User: What surface does this minibinder cover on its target, ribonuclease H from Desulfovibrionaceae?
Target: MSNKVIIYTDGSCLGNPGPGGYGAILIHDEYKGMDASNYKELAQGYKNTTNNRMELRAVIVALDALTRPCDVELWTDSKYVQQAITKNWLKNWLKNGWKTAAKKPVKNQDLWRQLIPLIEKHNVDFKWVKGHSGQLLNERVDDLARGAAQGSDLLDDTEE
Starting binder: MTKEEIRAEIAFAERQLRFFKRLLRRGGKSDLIPPVSSPPSALRRFIRFIRRYLRRKRKELAQ

Computed backbone of the complex, before any changes:
Amino acid sequence: MSNKVIIYTDGSCLGNPGPGGYGAILIHDEYKGMDASNYKELAQGYKNTTNNRMELRAVIVALDALTRPCDVELWTDSKYVQQAITKNWLKNWLKNGWKTAAKKPVKNQDLWRQLIPLIEKHNVDFKWVKGHSGQLLNERVDDLARGAAQGSDLLDDTEE
Amino acid sequence: MTKEEIRAEIAFAERQLRFFKRLLRRGGKSDLIPPVSSPPSALRRFIRFIRRYLRRKRKELAQ
Repeated sequence: MSNKVIIYTDGSCLGNPGPGGYGAILIHDEYKGMDASNYKELAQGYKNTTNNRMELRAVIVALDALTRPCDVELWTDSKYVQQAITKNWLKNWLKNGWKTAAKKPVKNQDLWRQLIPLIEKHNVDFKWVKGHSGQLLNERVDDLARGAAQGSDLLDDTEE
Repeated sequence: MTKEEIRAEIAFAERQLRFFKRLLRRGGKSDLIPPVSSPPSALRRFIRFIRRYLRRKRKELAQ
């Protein structure tokens, strides 16, 4: 029996910085071999944020929505997230006190610190969008993020 | 996207459309683990989105 969840994420920002939003879609695709896949959409807009923060918040909120440890296939087109994961930035930042090579504080530490326990709790297989532009769920999650950024229910994006 | 890839996306979207229509009839909720659910209004919006997506992809396939 598989406890597998497929997640699609996207972030959008109308300026950088400026109004922005994230979108996420969670699908429990193969649970119990039944024809009833579960589907959830998450979206939230922010008054003054950046594209990188929205892309990162999308990943965080999607993983945080899972109430038990899961095997997760997570899709994103974020180069920012991709580089942090594939180049081991998180492990290095934990070792060096959250400093860049130039000895400056790492940007978005507040969100990176939230992500780390989530990717330790779940078995996350990050998938990077390549050659799949135009897929249904990638388009839907982009639409959710843009809609949230343009909506009226915007939060403050406060750094810690 | 190749024509073969477009056909695969159409087939996937058609399966999702059938699934979400059925889920909407059941009140838009599931008790599966992990608990994932959507309200009926979100499901109706996604169904409309899938229909627009299919129209566009079918047109692309015909090109």

Expert: The binder's two helices lie against the target's helix around Leu136 and its strand around Tyr39, while their connecting loop reaches toward Thr67. All structures and binding effects here are computed, not measured, and may be mistaken. Swaps always refer to the binder, and the residues they touch belong to the target. Each mutant is built on, and compared with, the best design so far, the incumbent.

User: What happens with Ala13→Tyr and Phe46→Tyr?

Expert: Ala13 grazes Leu136, and Phe46 packs against Tyr39, Leu137 and Arg140. The mutant ranks far lower. No reliable pose emerges, so crowding by either tyrosine is only a guess.

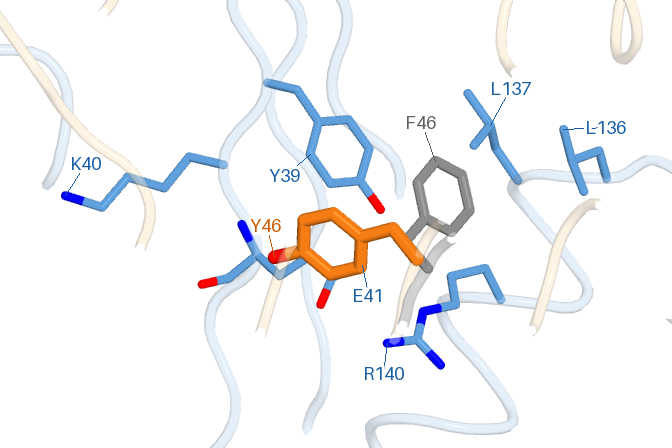
Phe46→Tyr is overlaid on the earlier pose near target Tyr39, Leu137 and Arg140, with the old side chain gray, the new one orange and target residues blue. Throughout, dashed lines are the polar contacts of just the one model drawn; the discussion ignores those that don't recur across predictions.

User: What about Pro34→Tyr with Tyr53→Phe?

Expert: Loop residue Pro34 touches Val5, Leu66 and Cys70. Tyr53, in the second helix, rests on Gly134, Gln135, Leu136 and Glu139, with hydrogen bonds to the target backbone. The pair is predicted to bind far better and becomes the incumbent. In a shifted pose, Tyr34 packs along the target's strands and hydrogen-bonds to the backbone of Leu26, His28 and Asn38. Phe53 keeps most of the old packing. Tyrosine's reach may help the loop, though either swap could drive the gain.

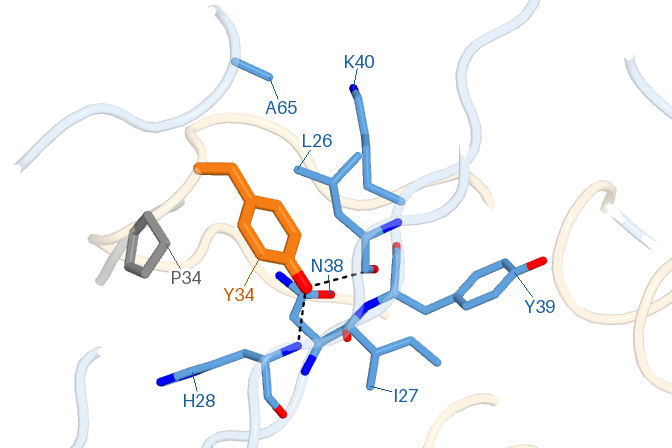
Pro34→Tyr is shown with target Leu26, His28, Asn38 and Lys40.

User: And Phe20→Val, Asp31→Ala and Pro35→Gly?

Expert: Phe20 leans on Tyr39, Asp31 on Asn38 and Pro35 on Thr67. This mutant ranks higher, and all three swaps carry forward. Val20 and Ala31 make little contact, but Gly35 forms a backbone hydrogen bond to Asn38. Glycine offers flexibility and an amide hydrogen that proline lacks, which may help the loop settle.

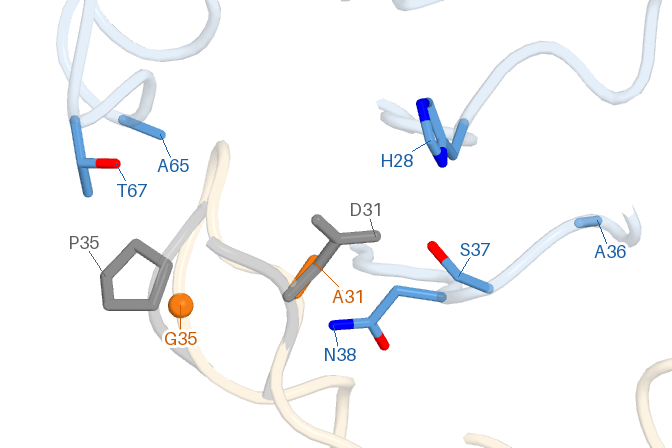
Asp31→Ala and Pro35→Gly appear near target Asn38 and Thr67.

User: How do Leu23→Gln and Ile33→Asn fare?

Expert: Leu23 touches Tyr39. Ile33 packs against Val5, His28, Arg68 and Cys70, and its backbone bonds to Thr67. The swaps are predicted to boost binding, giving a new incumbent. The pose shifts: Gln23 meets Asn38 and hydrogen-bonds to Tyr39's backbone, while Asn33 bonds through its backbone to Thr67 and Arg68. Binder Val20 now reaches Tyr39, although Tyr34 loses its bonds to His28 and Asn38. Glutamine's amide plausibly suits the exposed strand backbone, but its share of the gain is unknown.

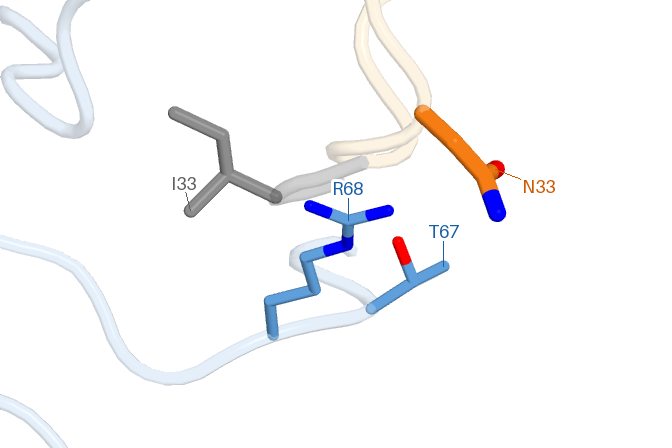
Ile33→Asn is drawn beside target Thr67 and Arg68, with the old binder overlaid on the new pose.

User: What do Arg22→Glu, Asn33→Ser and Phe49→Ile do?

Expert: Arg22 hydrogen-bonds to Asp35's backbone, Asn33 holds Thr67 and Arg68, and Phe49 spans Leu136, Glu139, Arg140 and Asp143. Predicted binding is much worse. The binder sits differently, with Glu22 and Ser33 disengaged and Ile49 touching only Glu139. Lost ring packing could be responsible, as could an acid placed near target Asp35.

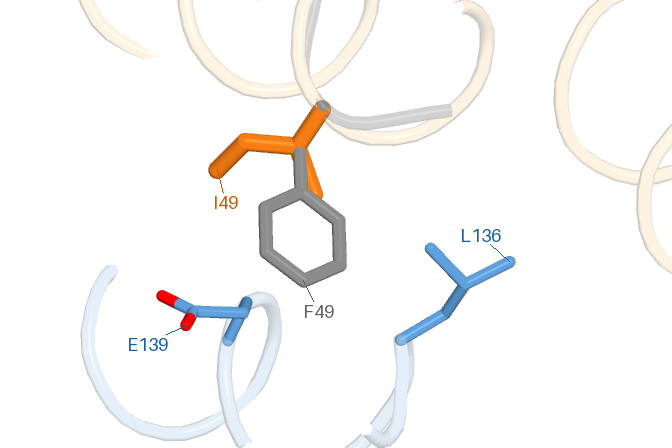
Phe49→Ile appears with target Leu136 and Glu139, the old binder superimposed on the new pose.

User: How about Ser37→Glu, Phe49→Gln and Arg56→His?

Expert: Binder Ser37 has a backbone bond to Lys40, Phe49 covers the Leu136 helix, and Arg56 forms a salt bridge with Glu139. The combination ranks far lower. In a different pose, Glu37 and His56 find no lasting partner, and Gln49 retains just Glu139. Giving up both the ring and the charge pair probably loosens the second helix's hold.

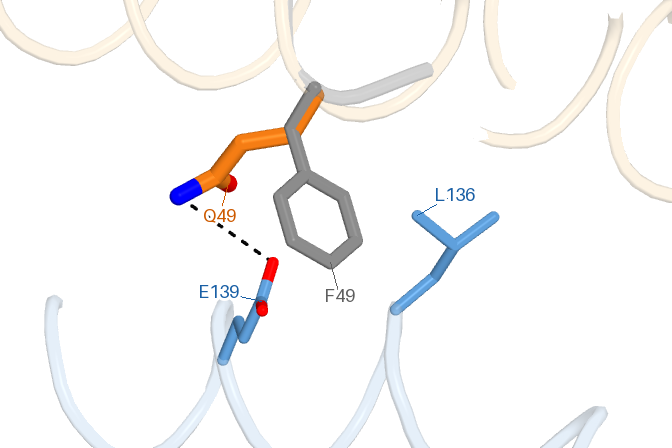
Phe49→Gln is shown by target Leu136 and Glu139, with the old binder placed on the new pose.

User: What comes of Val20→Lys with Arg22→His?

Expert: Val20 packs on Tyr39, and Arg22 bonds to Asp35's backbone. This mutant is predicted to bind worse. Lys20 still touches Tyr39, but His22 loses hold, and neighboring binder Gln23 lets go of Asn38 and Tyr39. Histidine may be too short to replace arginine, or lysine may disturb Gln23.

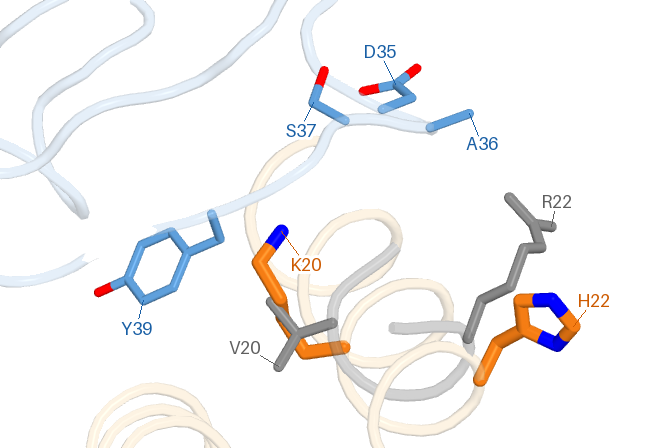
Val20→Lys and Arg22→His are drawn near target Asp35 and Tyr39.

User: And Phe46→Ala with Arg56→Trp?

Expert: In the incumbent, Phe46 nestles among Tyr39, Leu136, Leu137 and Arg140, while Arg56 pairs with Glu139. The swaps are predicted to diminish binding sharply. Ala46 reaches only Tyr39, and Trp56 skims Gly134 and Glu139. A methyl group likely leaves a gap between the target's strand and helix, and tryptophan cannot supply the salt bridge.

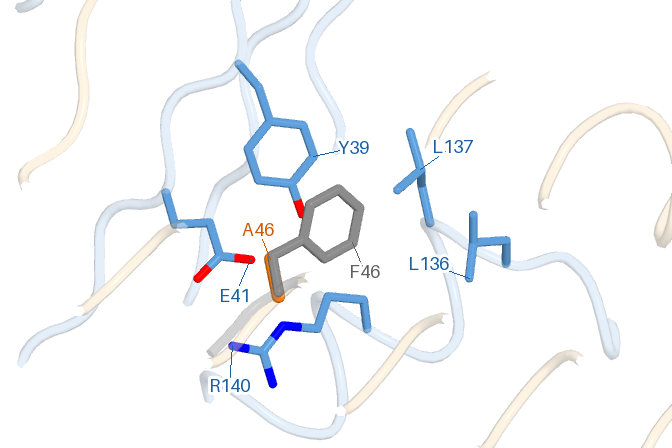
Phe46→Ala is shown among target Tyr39, Leu136, Leu137 and Arg140.

User: What about Ser38→Asp and Lys57→Arg?

Expert: Ser38 hydrogen-bonds to Tyr39's backbone, and Lys57 to Gln135. The mutant ranks lower. Asp38 gains a salt bridge with Lys40 and a bond to Glu41's backbone, and Arg57 pairs with Glu139, so the new contacts alone don't explain the drop. Binder Asn33 and Tyr34 do lose backbone bonds to Arg68 and Thr67, which may outweigh exposed charge pairs.

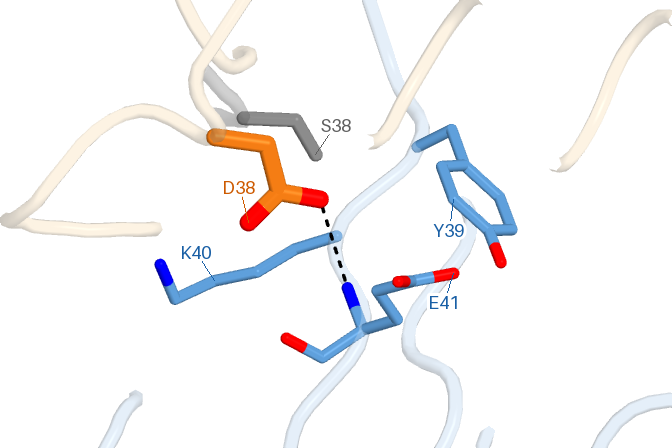
Ser38→Asp appears beside target Tyr39, Lys40 and Glu41.

User: What is the effect of Ala42→Val and Phe53→Met?

Expert: Ala42 touches Glu41, and Phe53 lies across Gln135, Leu136 and Glu139. Together the swaps rank much lower. Val42 keeps Glu41, but Met53 holds only Leu136, and binder Val20 and Arg22 lose their contacts. A flexible chain probably covers this patch less well than a flat ring, though valine's bulk may also matter.

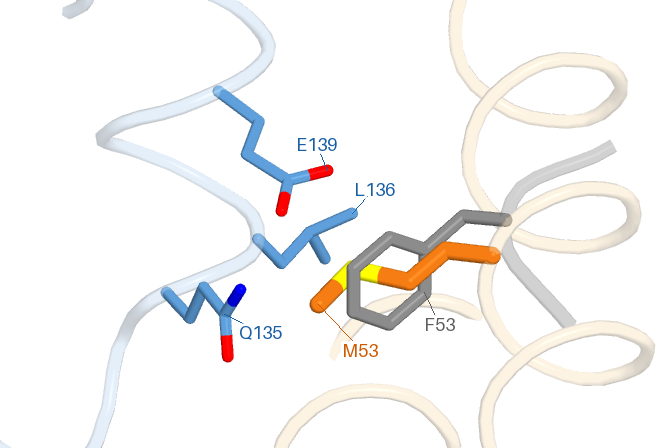
Phe53→Met is drawn against target Gln135, Leu136 and Glu139.

User: How does Gly35→His with Phe49→Asp do?

Expert: Gly35's backbone now bonds to Lys40 and Thr67, and Phe49 packs from Leu136 to Asp143. The mutant is predicted to bind far worse. The pose moves, His35 makes no stable contact, and Asp49 hardly reaches Leu136. Target Glu139 and Asp143 may repel the aspartate, and the loop may lack room for histidine.

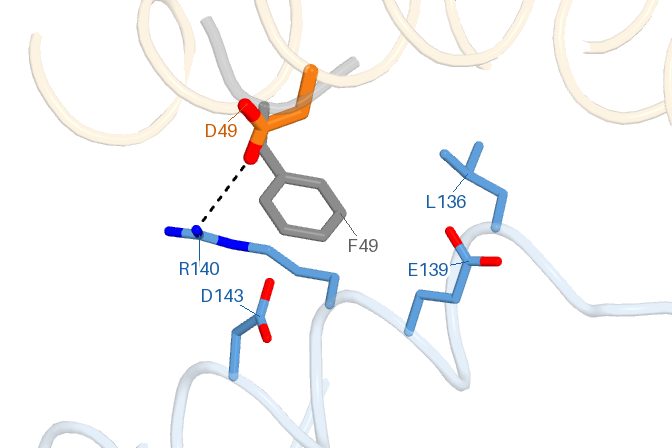
Phe49→Asp is shown with target Leu136, Glu139, Arg140 and Asp143.

User: And Phe19→His, Lys29→Arg and Phe49→His?

Expert: Phe19 rests on target Asp35 and Ser37, Lys29 brushes Asn38, and Phe49 sits on the Leu136 helix. These swaps are predicted to diminish binding. His19 keeps Ser37 and hydrogen-bonds to Asp35, while Arg29 still only brushes Asn38. His49 retains Glu139 and Arg140 but misses Leu136 and Asp143. The drop is milder than in the earlier mutants at 49, perhaps because a smaller ring partly substitutes, although the accompanying swaps differ.

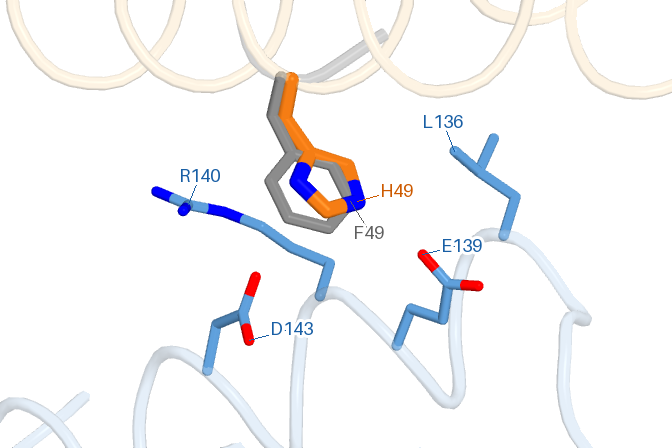
Phe49→His appears alongside target Leu136, Glu139, Arg140 and Asp143.

User: What happens with Glu5→Ile and Phe12→His?

Expert: Glu5 barely meets His132, and Phe12 packs against Leu136 and Leu137. The ranking is essentially unchanged, so the incumbent stays. Ile5 packs on His132, while His12 keeps Leu137 but loses Leu136. A gain and a loss may cancel, or neither may matter much.

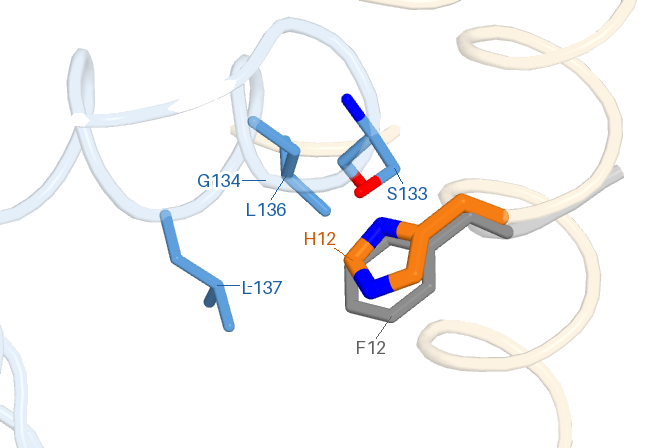
Phe12→His is drawn near target Leu136 and Leu137.

User: What about Phe12→Ile, Ala13→Met and Ile50→Tyr?

Expert: All three original residues border Leu136, Ala13 only lightly, and Phe12 also touches Leu137. This mutant ranks far lower. It has no dependable pose from which to read contacts. Larger side chains at 13 and 50 might overfill the space around Leu136 or disrupt packing between the binder's helices.

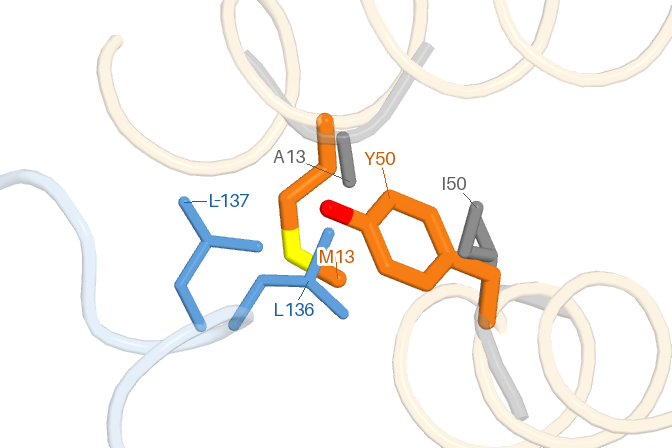
Ile50→Tyr and Ala13→Met are overlaid on the earlier pose beside target Leu136 and Leu137.

User: And Arg18→His with Phe49→Thr?

Expert: Arg18 has no regular target partner, whereas Phe49 contacts Leu136, Glu139, Arg140 and Asp143. The prediction is for much worse binding. The binder adopts another pose, with His18 still free and Thr49 just grazing Leu136 and Glu139. Since position 18 makes no steady contact either way, the lost ring is the likelier cause.

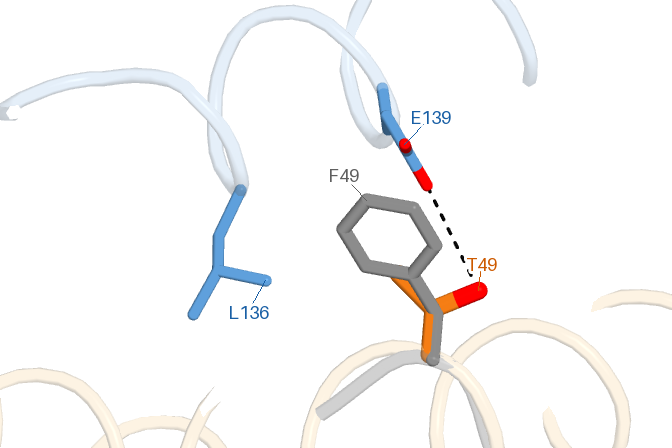
Phe49→Thr is shown near target Leu136 and Glu139, with the old binder overlaid on the new pose.

User: How do Ala13→Gln and Arg45→Tyr turn out?

Expert: Ala13 lightly touches Leu136. Arg45 forms a salt bridge with Glu41 but also lies near the like-charged Arg140. The mutant ranks far lower. Gln13 packs on Leu136 and Tyr45 on Arg140, but the salt bridge is gone, and binder Gln16 and Val20 lose Leu136 and Tyr39. That bridge may be worth the nearby repulsion, or glutamine may push the first helix away.

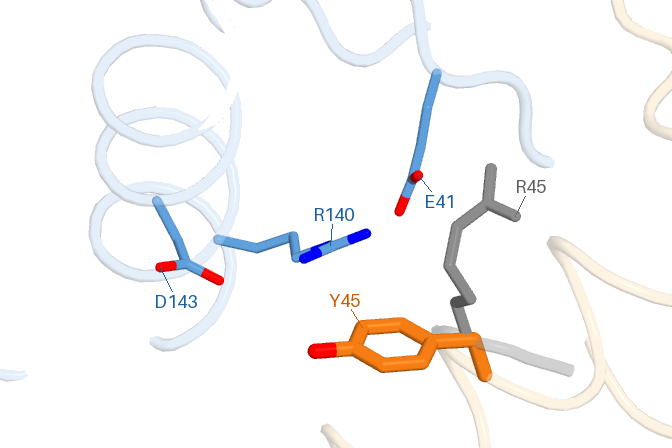
Arg45→Tyr is drawn with target Glu41, Arg140 and Asp143.

User: Which design comes out best overall?

Expert: The one carrying Phe20→Val, Leu23→Gln, Asp31→Ala, Ile33→Asn, Pro34→Tyr, Pro35→Gly and Tyr53→Phe. It is predicted to bind far better than the start, with a confidently modelled interface.
Final binder: MTKEEIRAEIAFAERQLRFVKRQLRRGGKSALNYGVSSPPSALRRFIRFIRRFLRRKRKELAQ

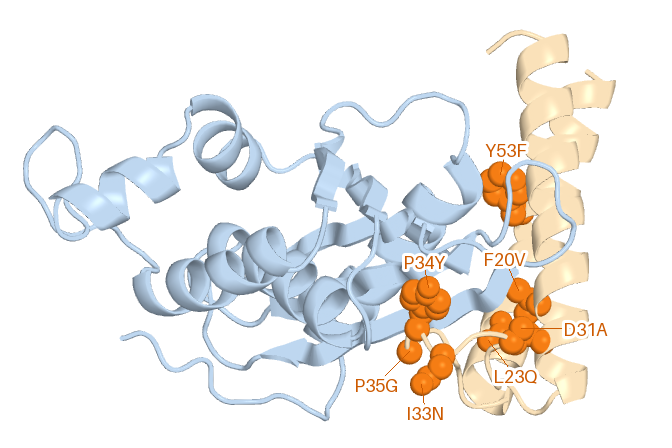
The final complex shows the target in pale blue, the binder in pale orange and side chains changed from the start as orange spheres.

User: So what does this target want from a binder?

Expert: The predictions favor hydrophobic cover over target Leu136, Leu137 and Tyr39, chiefly from binder Phe46, Phe49 and Phe53, supported by Phe12 and Ile50. Around that patch, they favor Arg45 and Arg56 facing target Glu41 and Glu139, with Arg22 and Gln23 bonding to the backbone of target Asp35 and Tyr39. In the loop they favor Asn33, Tyr34 and Gly35, whose backbone engages target Thr67, Arg68 and Lys40, with the tyrosine packing against His28 and Cys70.

They disfavor replacing the phenylalanine at 49, shrinking 46, losing the ring at 53, enlarging Ala13, and adding charge pairs at the cost of the loop's backbone bonds. Every mutant combines swaps, so these preferences for individual positions remain inferences.